The target was Gp40.

Target sequence: MPLLSHYAVTTGLADTAHIIHHTGGTLRTATDIASRINTLNPDIDLDHQINQLLSIETDLYNIYKTINTILQEQA

Starting binder sequence: MSRRKASSSLAAKLARLARTIESIISKLESVASDSDDDSDDDDDLSPVLRALREATRGLRDAVEELRAEE

Predicted complex (target, then binder):
């Protein structure tokens, strides 16, 4: 196995973790704004969508932890 | 669990989450189109949609990274 091939695999997981971390923050912003709109404008019923977003945020955090665990095992 | 199997499982989970966000985007676009207020307003759905579209792009990038390792 060439060294560059091993390096590229490790870098890919680290890049993935970084992307997921950033994406989680972006989703948190979307959820916060949607929650404010839902509170201020109850005629726009967003309860289901907000619940879906909260579930997605939880799932992303768990995936992020899983990737970090894999990276630690590769250290 | 092997690294290849773990990466494939994570990619599948991320792809599913991206599809769920796309479903939410479609719902919000429908809600927004029933409103005539789509410019730089403070209380509209535009910033939510922008953030969700960015998030979807991020998840698709993550899937591509994981699948490129296979």

All structures and effects described here came from computational prediction and may not reflect real binding.

With the starting design as the template, tyrosine in place of binder Leu28 (helix 1) and arginine in place of Glu69 (helix 2) lowered predicted affinity. The tyrosine kept leucine's contact with target Leu46 and added Gln49. The arginine gave up glutamate's contact with target Gly12 and its hydrogen bond to the Leu13 backbone, a loss that may have outweighed the gain.

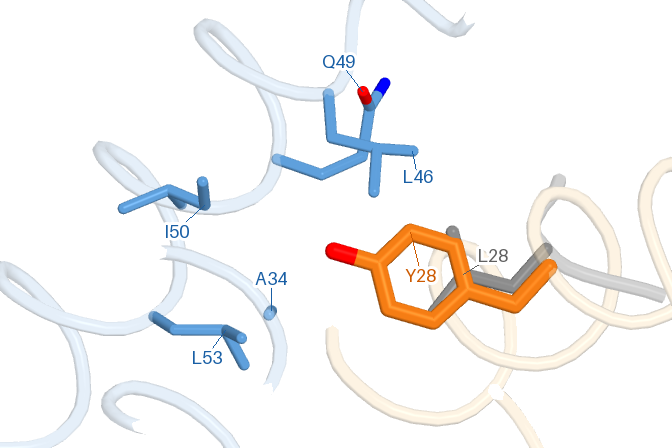
Tyrosine in place of Leu28 near target Leu46 and Gln49, with the old side chain gray, the new one orange and target residues blue. Dashes in these pictures mark polar contacts in a single prediction; the discussion ignores those that don't recur across predictions.

For glutamine in place of Lys27 (helix 1) and isoleucine in place of Gly58 (helix 2), predicted binding was much lower. Packing against target Gln49 became a hydrogen bond, and the isoleucine met target Ile19, which glycine had only grazed. Elsewhere, binder Leu28 gained target Gln49, but Leu10 lost target Ile63 and Glu54 lost target Thr26, suggesting that the helices sat differently.

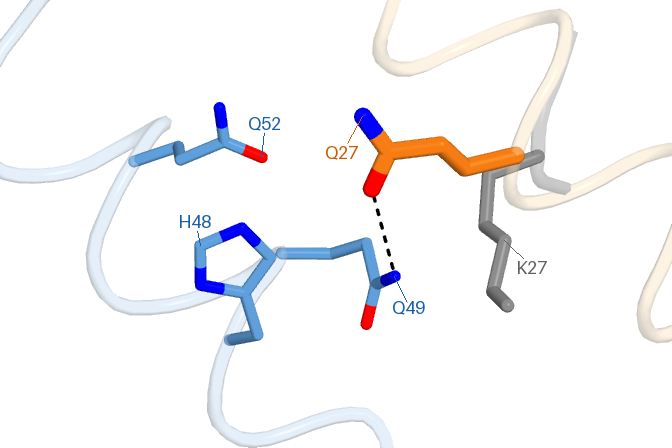
Glutamine in place of Lys27, with target His48, Gln49 and Gln52.

Introducing tyrosine in place of Arg3 (helix 1) and asparagine in place of Leu59 (helix 2) gave looser predicted binding. The ring engaged target Val9 and Gln74, whereas arginine had made only marginal contacts. Asparagine largely withdrew from target Thr23 and Leu60, and leaving a polar amide near this mostly nonpolar patch may have been costly.

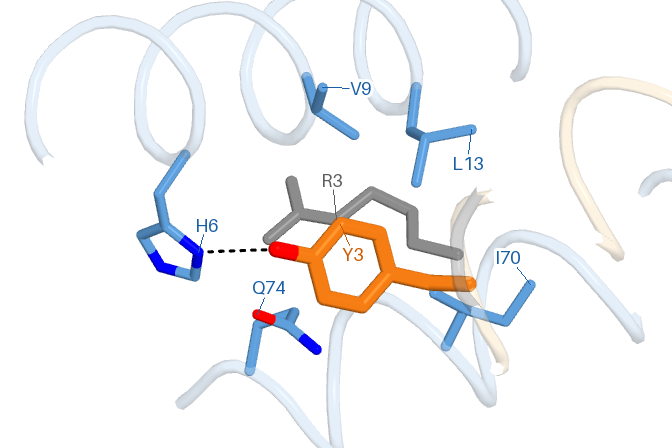
Tyrosine in place of Arg3, with target Val9, Leu13, Ile70 and Gln74.

Relative to the template, alanine in place of Leu45 and serine in place of Glu65, both in helix 2, sharply lowered predicted affinity. Alanine fell almost out of reach of target Ile37. Serine removed a negative charge beside target Asp15 but made little contact itself. Neither that relief nor a new contact between binder Ala62 and target Ile19 appeared to offset the lost hydrophobic packing.

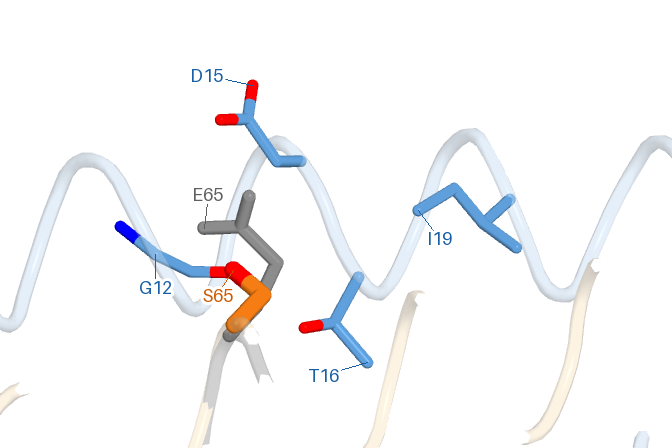
Serine in place of Glu65, with target Gly12, Asp15, Thr16 and Ile19.

For leucine in place of Ala62 and glutamine in place of Glu65, both in helix 2, modelled binding was far lower. Leucine pressed against target Thr16, Ile19 and Ile20, which alanine had only brushed, while glutamine removed the charge near target Asp15 and added little. Binder Leu14 lost target Ile20 and Ile63, and Leu10 lost target Ile67, so the added bulk may have displaced helix 1.

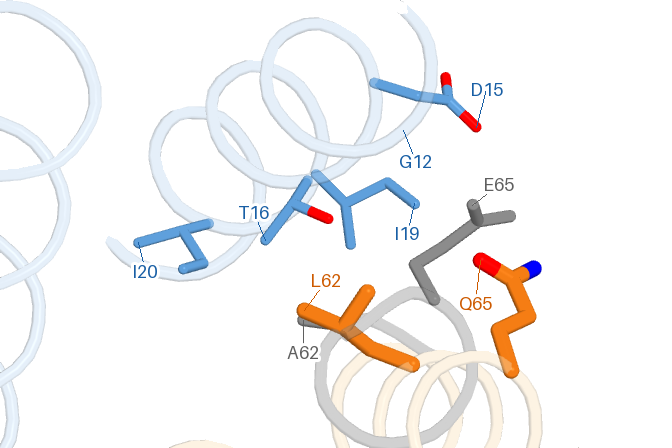
Leucine in place of Ala62 and glutamine in place of Glu65, with target Asp15, Thr16, Ile19 and Ile20.

With alanine in place of Leu10 (helix 1) and histidine in place of Glu65 (helix 2), predicted binding held steady. Alanine surrendered nearly all of leucine's contact with target Ile63, Thr66 and Ile67. Histidine removed the like charge near target Asp15 and rested against Ile19. A loss and a gain may have cancelled, and the template was retained.

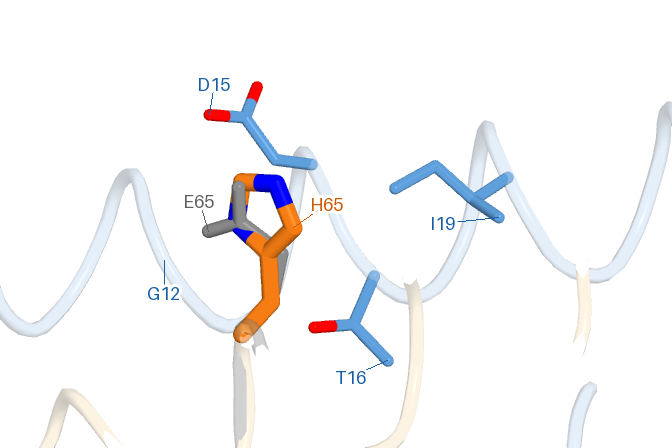
Histidine in place of Glu65, with target Asp15, Thr16 and Ile19.

Against the same baseline, asparagine in place of both Lys27 and Leu28, in helix 1, reduced predicted affinity. Asn27 no longer reached target Gln49, and Asn28 exchanged hydrophobic contact with target Leu46 for a hydrogen bond to Gln49. Binder Ile24 also lost Gln49, while Leu45 shifted from target Ile37 to Leu46. Short amides seemed poor substitutes for the longer carbon chains here.

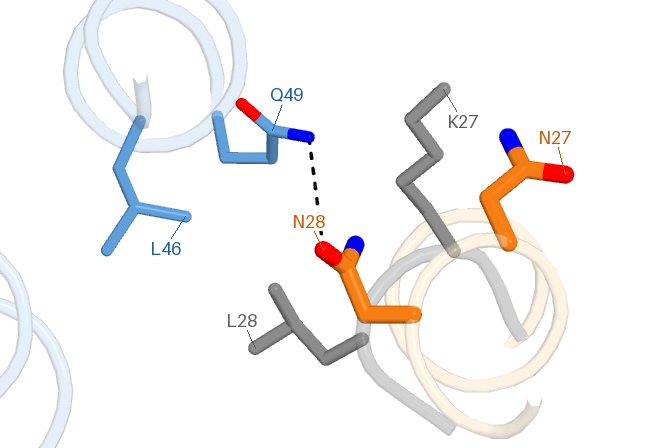
Asparagine in place of both Lys27 and Leu28, with target Leu46 and Gln49.

For histidine in place of Leu17 (helix 1) and glutamine in place of Glu54 (helix 2), computed binding was about level with the template, which was kept. Histidine retained target Ile56 and Asp59 and hydrogen-bonded to the latter, but lost Leu60. Binder Lys13 formed a salt bridge with the same aspartate. These polar gains may have balanced the losses at position 54, which gave up a hydrogen bond to target His22 and most contact with Thr26.

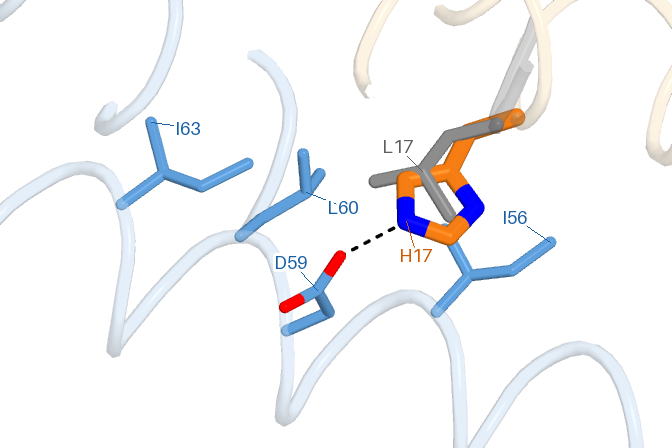
Histidine in place of Leu17, with target Ile56, Asp59, Leu60 and Ile63.

Introducing valine in place of Ala55 and isoleucine in place of Glu65, both in helix 2, gave tighter predicted binding. Valine extended alanine's contact with target Leu27 to Thr23 and Thr26, probably filling spare room. Isoleucine removed the repulsion from target Asp15 and lay over Gly12, whose lack of a side chain leaves space for a nonpolar partner. Their contributions were not separated, and both were carried into the new template.

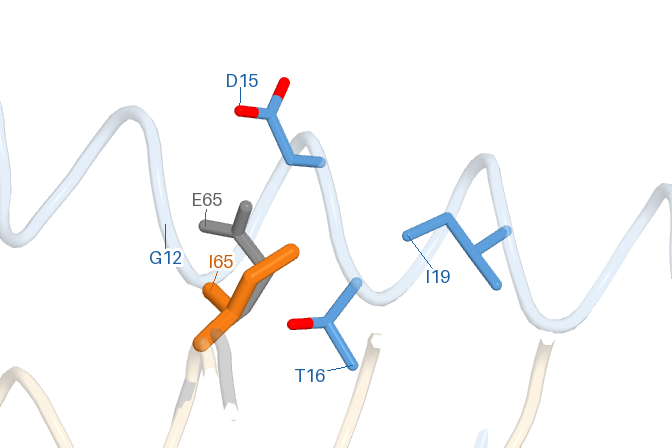
Isoleucine in place of Glu65, with target Gly12, Asp15, Thr16 and Ile19.

Compared with this template, isoleucine in place of Arg3 (helix 1) and glycine in place of Leu59 (helix 2) left predicted affinity near baseline, and neither was adopted. Arginine had contacted target Val9, and isoleucine added Leu13, Ile70 and Gln74, while binder Arg4 gained a hydrogen bond to target Ser5. Glycine abandoned target Thr23 and Leu60. Leu59 was thus dispensable in this setting, possibly because the broader hydrophobic contact at position 3 compensated.

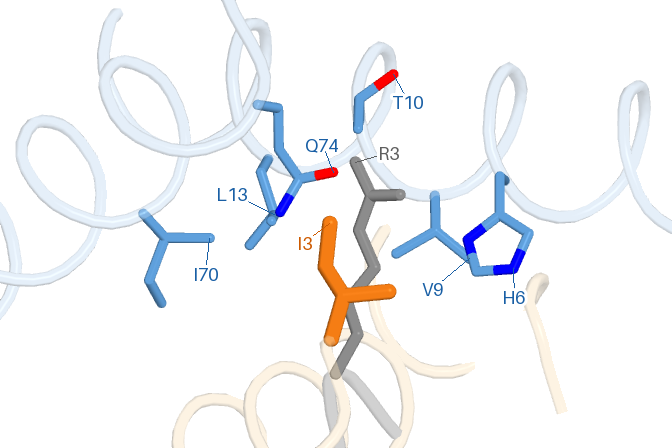
Isoleucine in place of Arg3, with target Val9, Leu13, Ile70 and Gln74.

For glycine in place of Asp34 (helix 1) and leucine in place of Ala51 (helix 2), predicted binding was essentially unchanged, and the template stood. Position 34 had no lasting contact with the target in either form. Leucine kept alanine's contact with target Ala30 and added Thr26 and Thr29. The contacts did not explain why this brought no benefit.

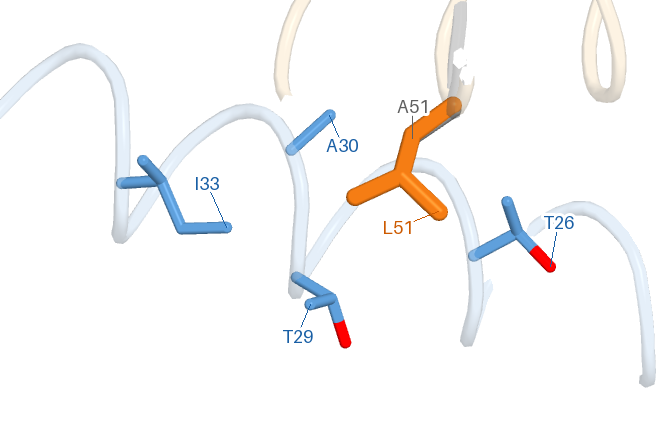
Leucine in place of Ala51, with target Thr26, Thr29, Ala30 and Ile33.

With methionine in place of Lys13 (helix 1) and tyrosine in place of Glu69 (helix 2), modelled binding stayed level. Methionine settled against target Ile63, which lysine had only skimmed. Glutamate had contacted target Val9 in this template, and tyrosine added Ala8, Gly12 and a hydrogen bond to the Ala8 backbone. Both larger nonpolar surfaces were accommodated without evident gain, and neither was retained.

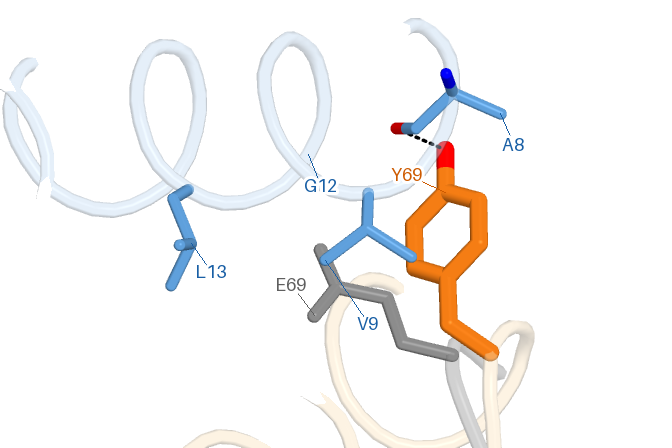
Tyrosine in place of Glu69, with target Ala8, Val9, Gly12 and Leu13.

Relative to the template, arginine in place of Ala6 (helix 1) and leucine in place of Glu69 (helix 2) raised predicted affinity. Alanine had scarcely reached target Ile70, whereas arginine lay along it and formed a salt bridge with Glu73. Position 69 moved from target Val9 to Gly12 and Leu13, a nonpolar surface that plausibly suited leucine. Binder Arg3 gained target Ile70, and Leu10 exchanged target Ile67 for Thr66. Either mutation could have driven the improvement, and this variant became the template.

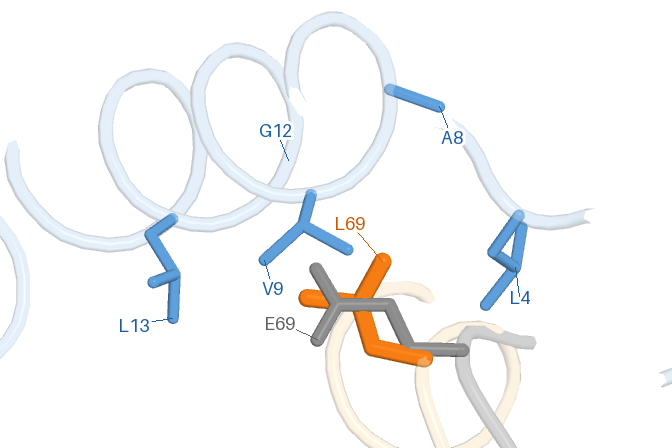
Leucine in place of Glu69, with target Val9, Gly12 and Leu13.

For arginine in place of Lys13 (helix 1) and glutamate in place of Asp38 (the connecting loop), expected binding was steady, and the template was kept. Arginine lay against target Ile63, as lysine now did, and position 38 remained clear of the target. Both mutations preserved charge and contacts, consistent with the outcome.

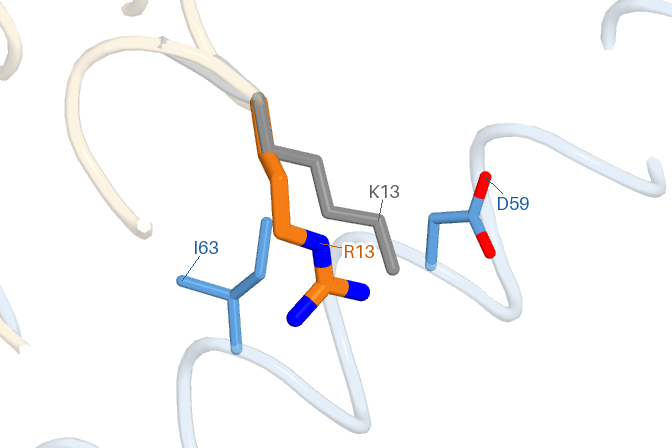
Arginine in place of Lys13, with target Asp59 and Ile63.

Introducing histidine in place of Leu17 and arginine in place of Lys27, both in helix 1, left predicted binding much the same. Histidine again traded target Leu60 for a hydrogen bond to Asp59. Arginine preserved the contact with target Gln49 and hydrogen-bonded to the Ile44 backbone, while binder Ala62 gained target Ile20. The new bonds may only have repaid the cost of removing polar groups from water, and neither mutation was adopted.

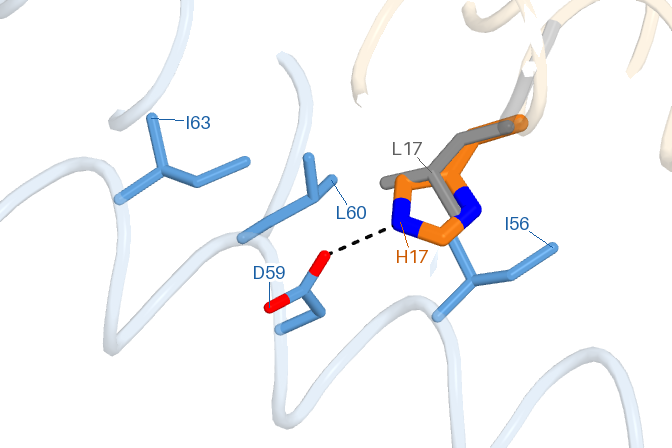
Histidine in place of Leu17, with target Ile56, Asp59, Leu60 and Ile63.

With the template as baseline, proline in place of Leu17 (helix 1) and alanine in place of Leu52 (helix 2) lowered predicted affinity. Proline kept target Ile56 but lost Asp59 and Leu60, and alanine fell short of target Ala30. Binder Arg3 lost target Val9, and both Arg3 and Arg6 lost target Ile70. Because proline interrupts helical hydrogen bonding, distortion of helix 1 could explain these distant losses.

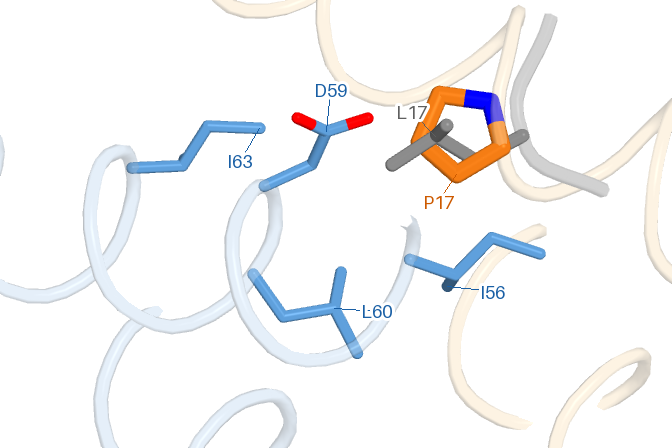
Proline in place of Leu17, with target Ile56, Asp59, Leu60 and Ile63.

For glycine in place of Ser23 and valine in place of Ile24, both in helix 1, predicted binding was about unchanged, and the template stood. Position 23 stayed off the interface, and the smaller valine apparently sufficed to retain target Gln49, Gln52 and Leu53. Binder Leu52 gained target Leu53, while Arg3 lost target Ile70.

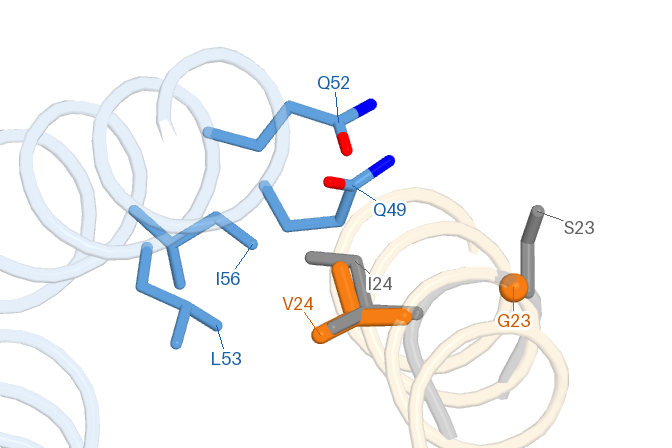
Glycine in place of Ser23 and valine in place of Ile24, with target Gln49, Gln52 and Leu53.

The best design overall, predicted with confidence to form an interface and ranked above the start, carried arginine in place of Ala6, valine in place of Ala55, isoleucine in place of Glu65 and leucine in place of Glu69.

Final binder sequence: MSRRKRSSSLAAKLARLARTIESIISKLESVASDSDDDSDDDDDLSPVLRALREVTRGLRDAVEILRALE

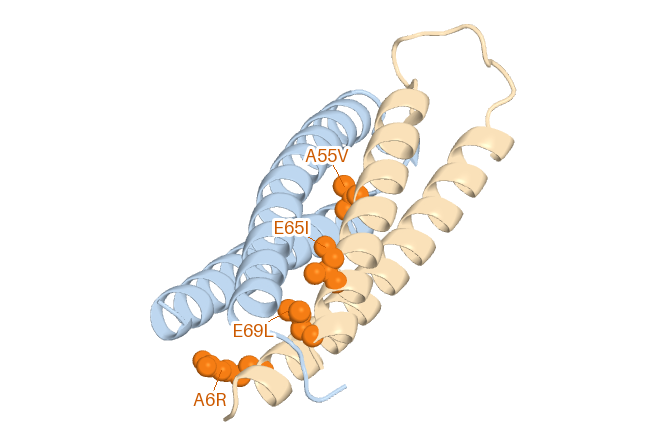
The final complex, with the target pale blue, the binder pale orange and side chains that differ from the start as orange spheres.

The predictions favored a mostly hydrophobic face spread over both binder helices, although paired mutations left individual contributions uncertain. In helix 1, Leu10, Leu14, Leu17, Ile21, Ile24 and Leu28 covered the target's run of Ile63, Leu60, Ile56, Leu53 and Leu46. In helix 2, Leu45, Val48 and Leu52 covered target Ile37, Ile33 and Ala30. The preferred additions were a small branched residue at binder position 55 against target Thr23, Thr26 and Leu27, aliphatic residues at 65 and 69 around target Gly12, and arginine at 6 opposite target Glu73. Histidine at 17, a long basic residue at 27 and valine at 24 were tolerated.

The predictions argued against bulk at binder positions 58 and 62, alanine at 45 or 52, proline at 17, and amides at 27, 28 or 59. Removing the negative charge near target Asp15 appeared useful only when the replacement also made close contact, and new contacts did not help when established packing was disturbed.